The binder covered a largely helical surface of the target, a strip of aliphatic and aromatic side chains bordered by charged residues and an N-terminal patch. The target was a type I restriction modification DNA specificity domain-containing protein from Bacillota, and the starting design was a 94-residue minibinder.

Target sequence: MSRDKAYTWEQRKLKEIGEIQTGNTPPTTDSQNYSEDGMLWVTPTDIEELVITKTAKRISEIGKKKARIASKGSVLVTCIASIGKNTLLSEDAAFNQQINSISPNGEYDSYFLLTQSFKISEKMANSAATATMQIVNKSQFSNLDTILPIYTEQVEIGRLFLYLDNIITLHQRRSSRIIKSSAA

Starting binder sequence: MKTLSEKLRDIKIKIIGKIQEKIKSSEKKVKNLRKFRKAYLKFLTGKGKRKKYKEEFIDVVAEFLDEDDLDLLEAILDEIIELLDDDDDDDDDD

The binder's first two helices lay along target Leu160, Phe161, Leu164, Ile168 and His171, while the end of its fourth helix and the following loop met target Tyr7, Thr8 and Trp9. All structures and binding effects here were computed and would need confirming by experiment. Each variant was compared with the baseline, the best design up to that point.

## Variant 1: R9L/D87L

Binder Arg9, in helix 1, only grazed target Glu156, and Asp87 in the binder's acidic tail had no lasting contact. Under R9L/D87L, predicted binding was worse. No reliable bound structure emerged, and the old contacts did not explain the loss. The starting design remained the baseline.

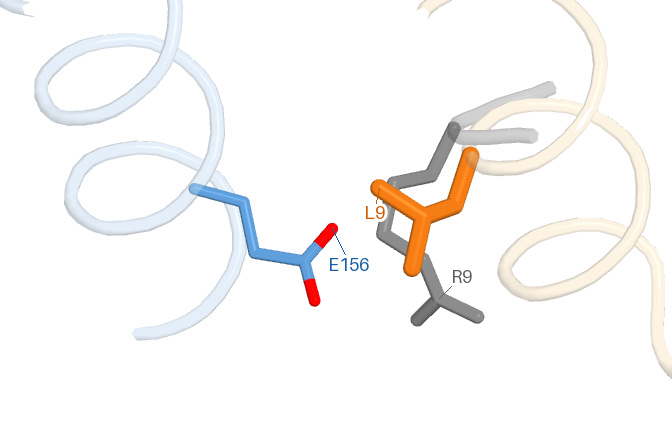
R9L overlaid on the baseline pose near target Glu156, with the old side chain gray, the new one orange and target residues blue. In every panel, a dashed line is a polar contact in that particular model; the text counts only contacts that most of the models share.

## Variant 2: Y40Q/L41R

In binder helix 2, Tyr40 lay against target Leu160 and Phe161, and Leu41 also touched Phe161. When Y40Q/L41R was introduced, modelled binding was weakened. The binder could not be placed with confidence, perhaps because two polar side chains made poor cover for this hydrophobic patch.

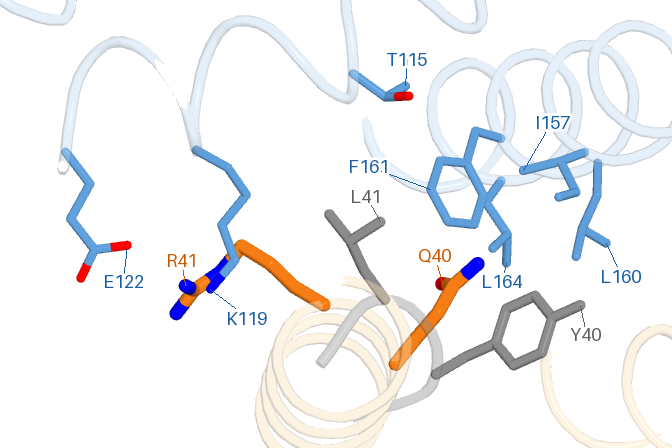
Y40Q/L41R overlaid on the baseline pose near target Lys119, Leu160 and Phe161.

## Variant 3: L41K/L84S

These swaps replaced binder Leu41, on target Phe161, and binder Leu84, a loop residue against target Tyr7, Thr8 and Trp9. In the L41K/L84S variant, computed recognition of the target was poorer than in the baseline. Its pose was uncertain. Losing a leucine at either aromatic site could have been responsible.

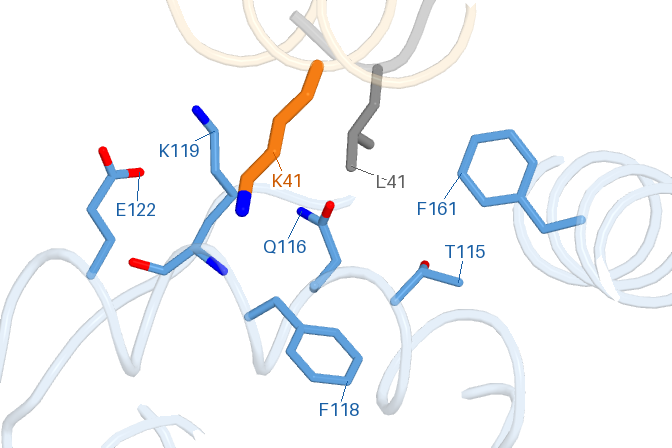
L41K overlaid on the baseline pose near target Thr115, Lys119 and Phe161.

## Variant 4: K29E/R37K

In binder helix 2, Lys29 touched target His171 near the like-charged Arg174. Binder Arg37 lay across target Phe161 and Leu164 and formed a salt bridge with Asp165. If the binder underwent K29E/R37K, its complex was expected to form less readily. Glutamate should have eased a repulsion and lysine kept a positive charge, so without a dependable pose the loss went unexplained.

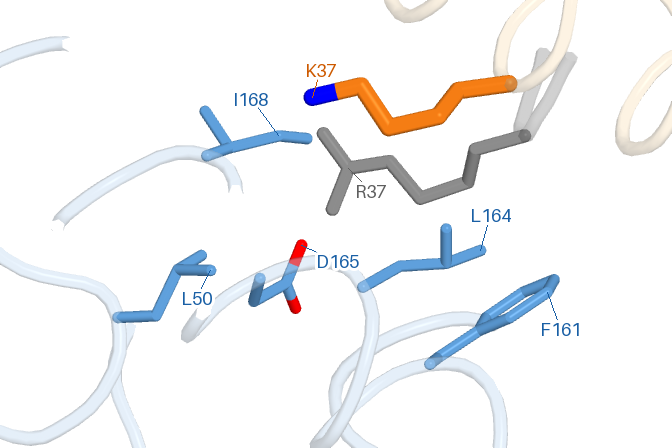
R37K overlaid on the baseline pose near target Phe161, Leu164 and Asp165.

## Variant 5: F36Y/L41I

Two conservative swaps in binder helix 2 altered Phe36, which touched target Leu164, and Leu41, which touched target Phe161. The bottom line on F36Y/L41I was poorer predicted binding. No trustworthy pose resulted. An added hydroxyl or a side chain branched nearer the backbone may have disturbed close packing.

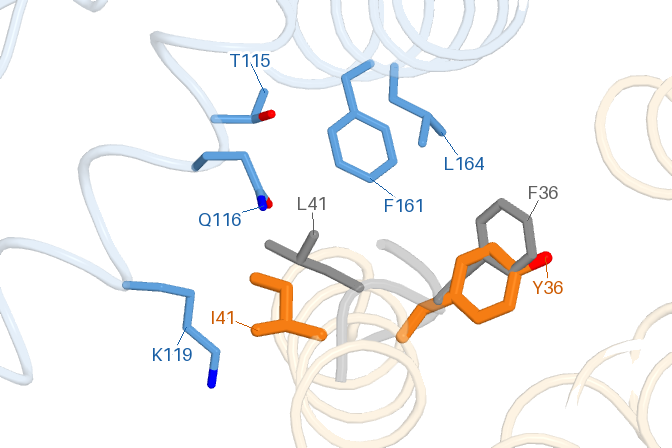
F36Y/L41I overlaid on the baseline pose near target Phe161 and Leu164.

## Variant 6: L4R/S26M/R37S/L84Y

Binder Leu4 and Leu84 met the target's Tyr7 patch, binder Ser26 touched target His171, and binder Arg37 paired with target Asp165. With L4R/S26M/R37S/L84Y in place, the binder was predicted to underperform the baseline. Its position was unresolved. Serine could not replace the salt bridge, which made R37S a plausible cause, though no swap was tested alone.

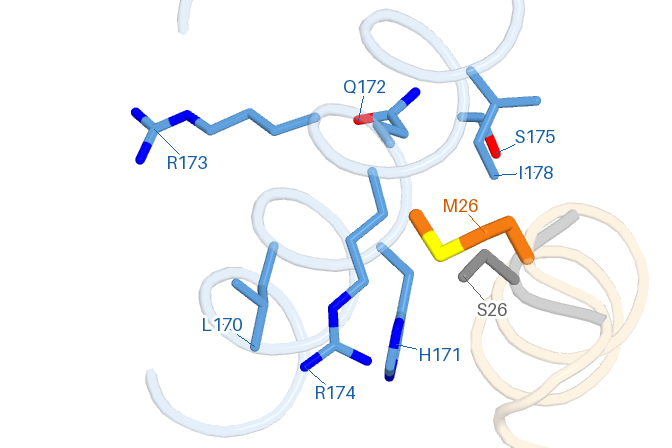
S26M overlaid on the baseline pose near target His171, Arg174 and Ser175.

## Variant 7: L4R/K47P

Leu4, at the start of binder helix 1, rested on target Tyr7, while binder loop residue Lys47 had no steady partner. Under L4R/K47P, predicted binding was far better, and this became the baseline.

Binder Arg4 formed a salt bridge with target Asp4, and Pro47 made no lasting contact. Binder Ile13 gained target Tyr163, while binder Ser5 lost its backbone hydrogen bond to target Tyr7. The new charge pair may have helped, as may a loop stiffened by proline.

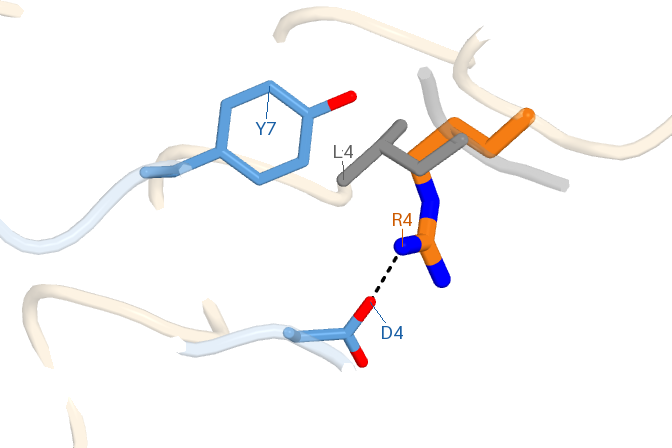
L4R beside target Asp4 and Tyr7.

## Variant 8: R9L/K12G/R37S/I81L

In the new baseline, binder Arg9 and Arg37 formed salt bridges with target Glu156 and Asp165, respectively. Binder Lys12 touched target Leu160, and Ile81 in binder helix 4 had no stable contact. When R9L/K12G/R37S/I81L was introduced, modelled binding was greatly weakened.

Binder Leu9 settled against target Arg159 and Leu160, but Gly12 and Ser37 scarcely reached the target, and Leu81 still had no partner. Losing two salt bridges and the packing at position 37 probably outweighed a new bridge from binder Arg4 to target Glu153.

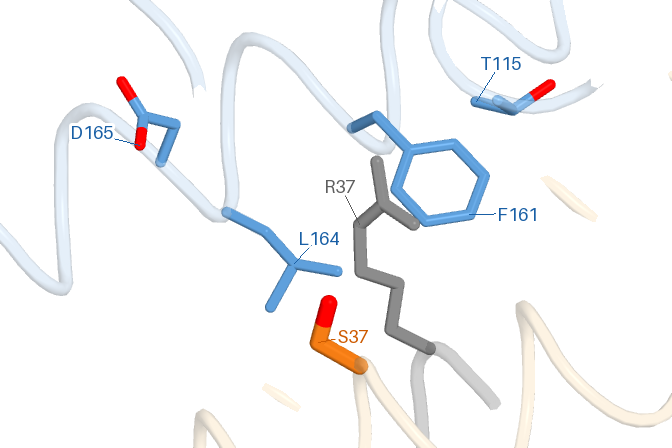
R37S beside target Phe161, Leu164 and Asp165.

## Variant 9: Y40L/L84Y

Binder Tyr40 covered target Leu160 and Phe161, and binder Leu84 touched target Tyr7 and Thr8. In the Y40L/L84Y variant, computed recognition of the target was improved, and both swaps were carried forward.

Leu40 kept the same partners. Tyr84 lay against target Tyr7, Trp9 and Glu153 and hydrogen-bonded to the glutamate, which also paired with binder Arg4, although the Arg9 salt bridge was lost. Tyrosine plausibly suited a site offering both aromatic rings and a carboxylate, but its share of the gain was not isolated.

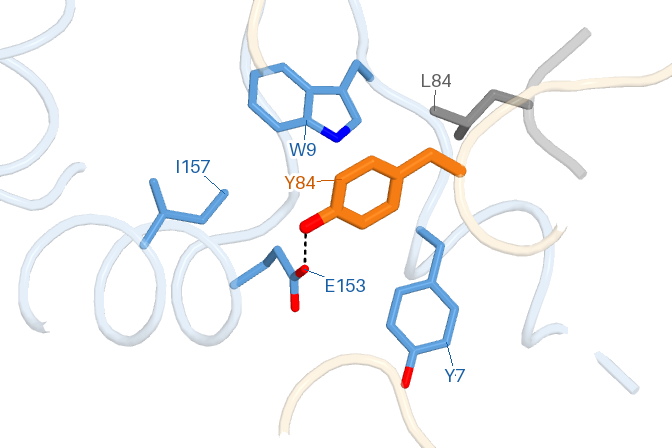
L84Y among target Tyr7, Trp9 and Glu153, with the old binder overlaid on the new pose.

## Variant 10: V30I/L44M

Toward opposite ends of binder helix 2, Val30 touched target His171 and Gln172, and Leu44 touched target Phe161. If the binder underwent V30I/L44M, its complex was expected to form much less readily.

Ile30 kept its partners, while Met44 moved to target Ile157. Binder Ser26 lost target His171 and Ser175, and binder Arg34 lost its hydrogen bond to target Gln172. The longer side chains may have altered how the helix was seated.

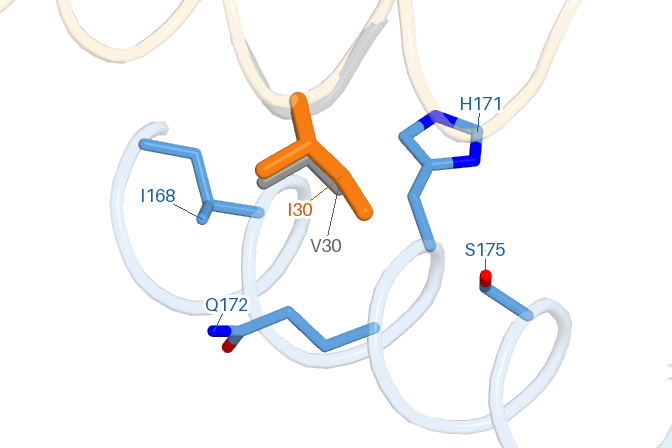
V30I beside target Ile168, His171, Gln172 and Ser175.

## Variant 11: L33E/L44F

Leu33, midway along binder helix 2, sat on target Leu164 and Ile168, and binder Leu44 on target Phe161. With L33E/L44F in place, the binder was predicted to fall far short of the baseline. It had no convincing pose. Burying a carboxylate against aliphatic residues was probably costly, and the phenyl ring may have added crowding.

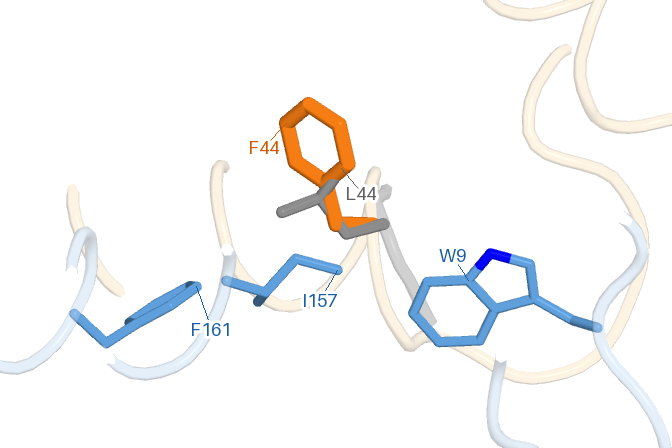
L44F overlaid on the baseline pose near target Trp9, Ile157 and Phe161.

## Variant 12: S5G/K29L/R37M/L44H

Binder Ser5 brushed target Glu156, and binder Lys29 touched target His171. Binder Arg37 and Leu44 shared target Phe161, with the arginine also bridging to Asp165. Under S5G/K29L/R37M/L44H, predicted binding was far worse. The new contacts could not be established, but methionine's lack of charge and histidine's polarity at a hydrophobic site were both likely liabilities.

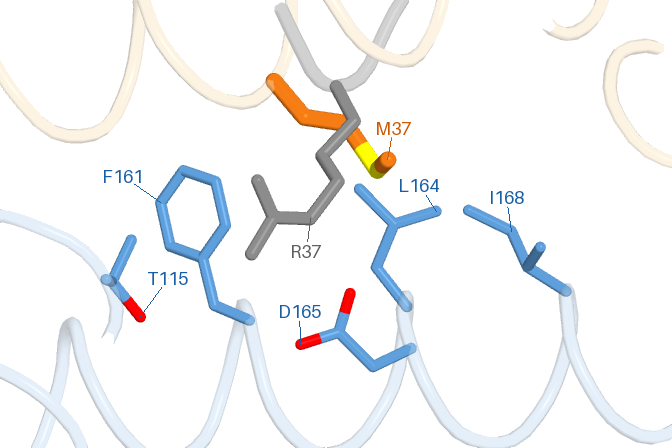
R37M overlaid on the baseline pose near target Phe161, Leu164 and Asp165.

## Variant 13: R37Q/T45D

Binder Arg37 paired with target Asp165, while Thr45, at the end of the same helix, touched target Trp9 and Gln116 and hydrogen-bonded to Lys119. When R37Q/T45D was introduced, modelled binding was sharply weakened. No clear pose emerged. Neutral glutamine could not keep the salt bridge, and aspartate may have been hard to accommodate beside tryptophan despite the nearby lysine.

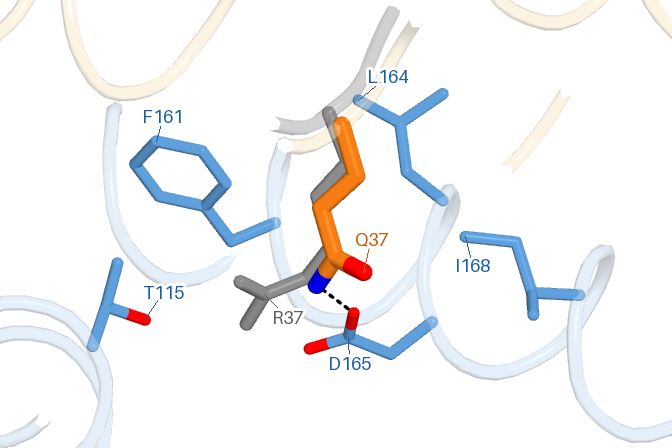
R37Q with target Phe161, Leu164 and Asp165.

## Variant 14: R4M/S5G/K12G/R37K

In binder helix 1, Arg4 touched target Tyr7 and paired with Glu153, Ser5 grazed target Glu156, and Lys12 rested on target Tyr163. Binder Arg37 still spanned target Phe161, Leu164 and Asp165. In the R4M/S5G/K12G/R37K variant, computed recognition was improved, making it the baseline.

The pose shifted. Met4 and Gly12 made only glancing contact, but binder Thr3 and the Gly5 backbone hydrogen-bonded to target Glu153. Lys37 preserved both the packing and the salt bridge. Smaller side chains may have let helix 1 settle differently, though no single swap could be credited.

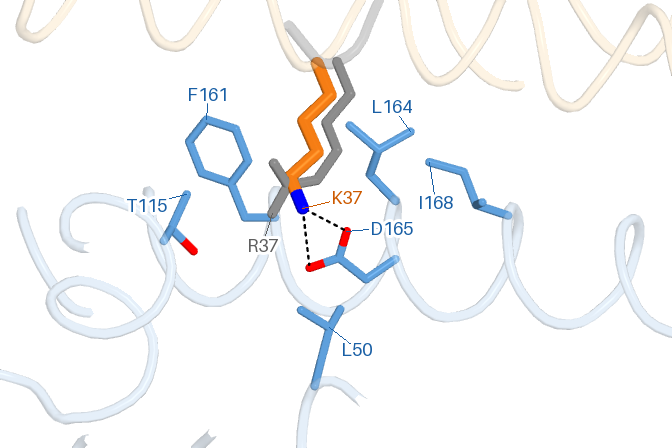
R37K beside target Phe161, Leu164 and Asp165.

## Variant 15: M4H/R9V/K29N/L40Y

Binder Met4 hardly reached target Glu153, while binder Arg9 paired with target Glu156 and lay on Leu160. Binder Lys29 and Leu40 touched target His171 and Phe161, respectively. If the binder underwent M4H/R9V/K29N/L40Y, its complex was expected to form less readily.

His4 met target Tyr7, Asn29 kept His171, and Tyr40 moved to target Leu160. Val9 stayed in contact but could not form a salt bridge, and binder Ile16 and Gln20 both lost target Ile167. A looser helix 1 was one possible explanation.

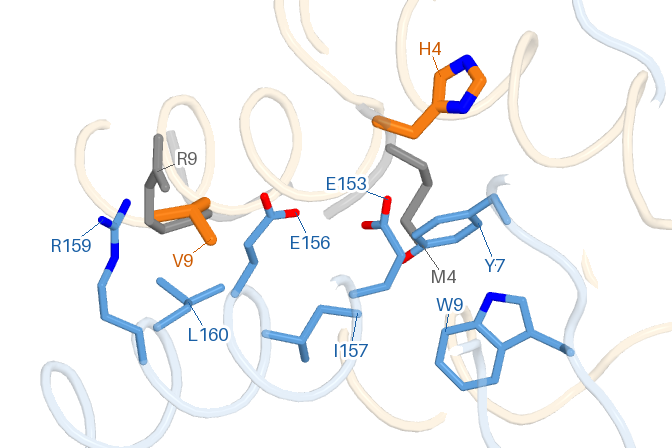
M4H/R9V near target Tyr7, Glu153, Glu156 and Leu160.

## Variant 16: L83F/D85N

Leu83, in binder helix 4, touched target Tyr7 and Trp9 and made a backbone-to-backbone hydrogen bond with the tryptophan, which binder Asp85 only skimmed. The bottom line on L83F/D85N was essentially unaffected predicted binding, so the baseline stayed.

Phe83 kept that bond and touched target Arg3, Tyr7 and Thr8. Asn85 hydrogen-bonded to target Glu10 and the Trp9 backbone. These extra contacts brought no clear gain, perhaps because they lay at the interface edge, where water competes.

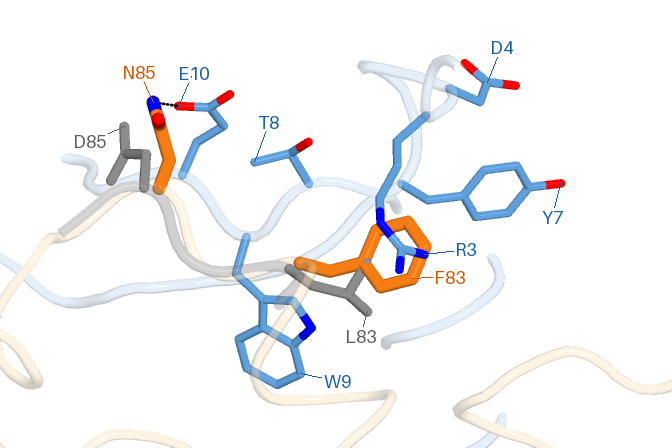
L83F/D85N beside target Arg3, Tyr7, Thr8, Trp9 and Glu10.

## Variant 17: L8E/K29V/L33F/L41E

Leu8, in binder helix 1, lightly touched target Ile157 and Leu160. In helix 2, Lys29 met target His171, Leu33 met target Leu164 and Ile168, and Leu41 now met target Thr115 and Lys119. With L8E/K29V/L33F/L41E in place, the binder was predicted to underperform the baseline by a wide margin.

The binder shifted, and its Gly5 lost the hydrogen bond to target Glu153. Glu8 had no steady contact, Val29 kept His171, Phe33 traded target Leu164 for Ile167, and Glu41 lay against target Phe161. Charges near the hydrophobic strip and added bulk at its centre could each have contributed.

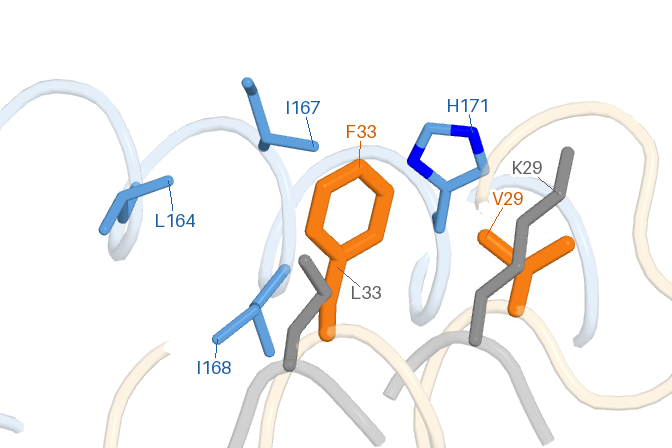
K29V/L33F beside target Leu164, Ile167, Ile168 and His171.

## Variant 18: V30A/L33M/R34W/K42E

Along binder helix 2, Val30 touched target His171 and Gln172, and Leu33 covered target Leu164 and Ile168. Binder Arg34 lay on target Ile168 and hydrogen-bonded to Gln172, while binder Lys42 grazed target Lys119. Under V30A/L33M/R34W/K42E, predicted binding was about the same, and the swaps were not kept.

Ala30 and Trp34 retained target His171 and Ile168, respectively, but both lost Gln172. Met33 added target Ile167, and Glu42 formed a salt bridge with target Lys119, though close to the like-charged Glu122. Gains and losses may have cancelled.

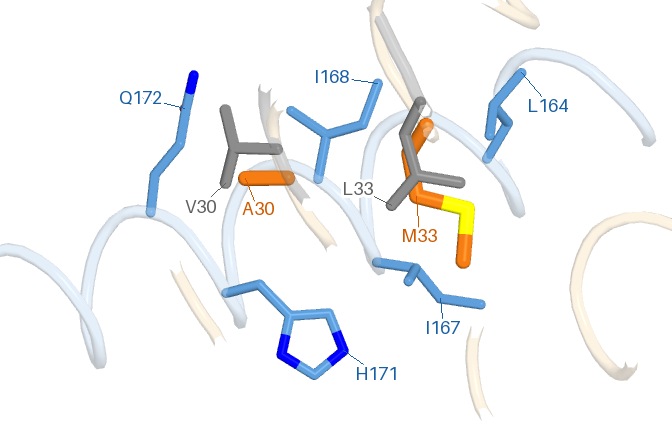
V30A/L33M beside target Leu164, Ile167, Ile168, His171 and Gln172.

## The final design and the target's preferences

Variant 14 was the best design overall, with far better predicted binding than the start and a confidently modelled interface. Its accumulated swaps were L4M/S5G/K12G/R37K/Y40L/K47P/L84Y.

Final binder sequence: MKTMGEKLRDIGIKIIGKIQEKIKSSEKKVKNLRKFKKALLKFLTGPGKRKKYKEEFIDVVAEFLDEDDLDLLEAILDEIIELYDDDDDDDDDD

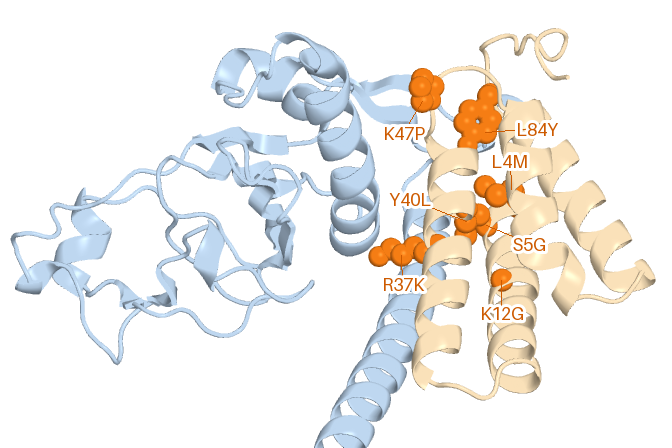
The final complex, with the target pale blue, the binder pale orange and side chains that differ from the start as orange spheres.

Because swaps always came in groups, preferences at single positions remained inferences. The predictions favored aliphatic side chains along binder helix 2: Val30 on target His171 and Gln172, Leu33 on target Leu164 and Ile168, Leu40 and Leu44 on target Phe161, and Leu41 on target Thr115 and Lys119. At binder position 37 they favored lysine or arginine, long enough to cross the hydrophobic strip and pair with target Asp165.

In and just before helix 1, the favored arrangement had Thr3 and Gly5 hydrogen-bonded to target Glu153, Arg9 paired with target Glu156, and Ile13 and Ile16 on target Tyr163. Large hydrophobic or aromatic residues at binder positions 83 and 84 covered the target's Tyr7 and Trp9 patch, and binder Pro47 accompanied a large predicted gain without making steady contact.

The predictions disfavored variants that removed the positive charge at binder position 9 or 37, put charges at 8, 33, 41 or 45, or replaced Leu41 or Leu44, even with similar hydrophobic residues.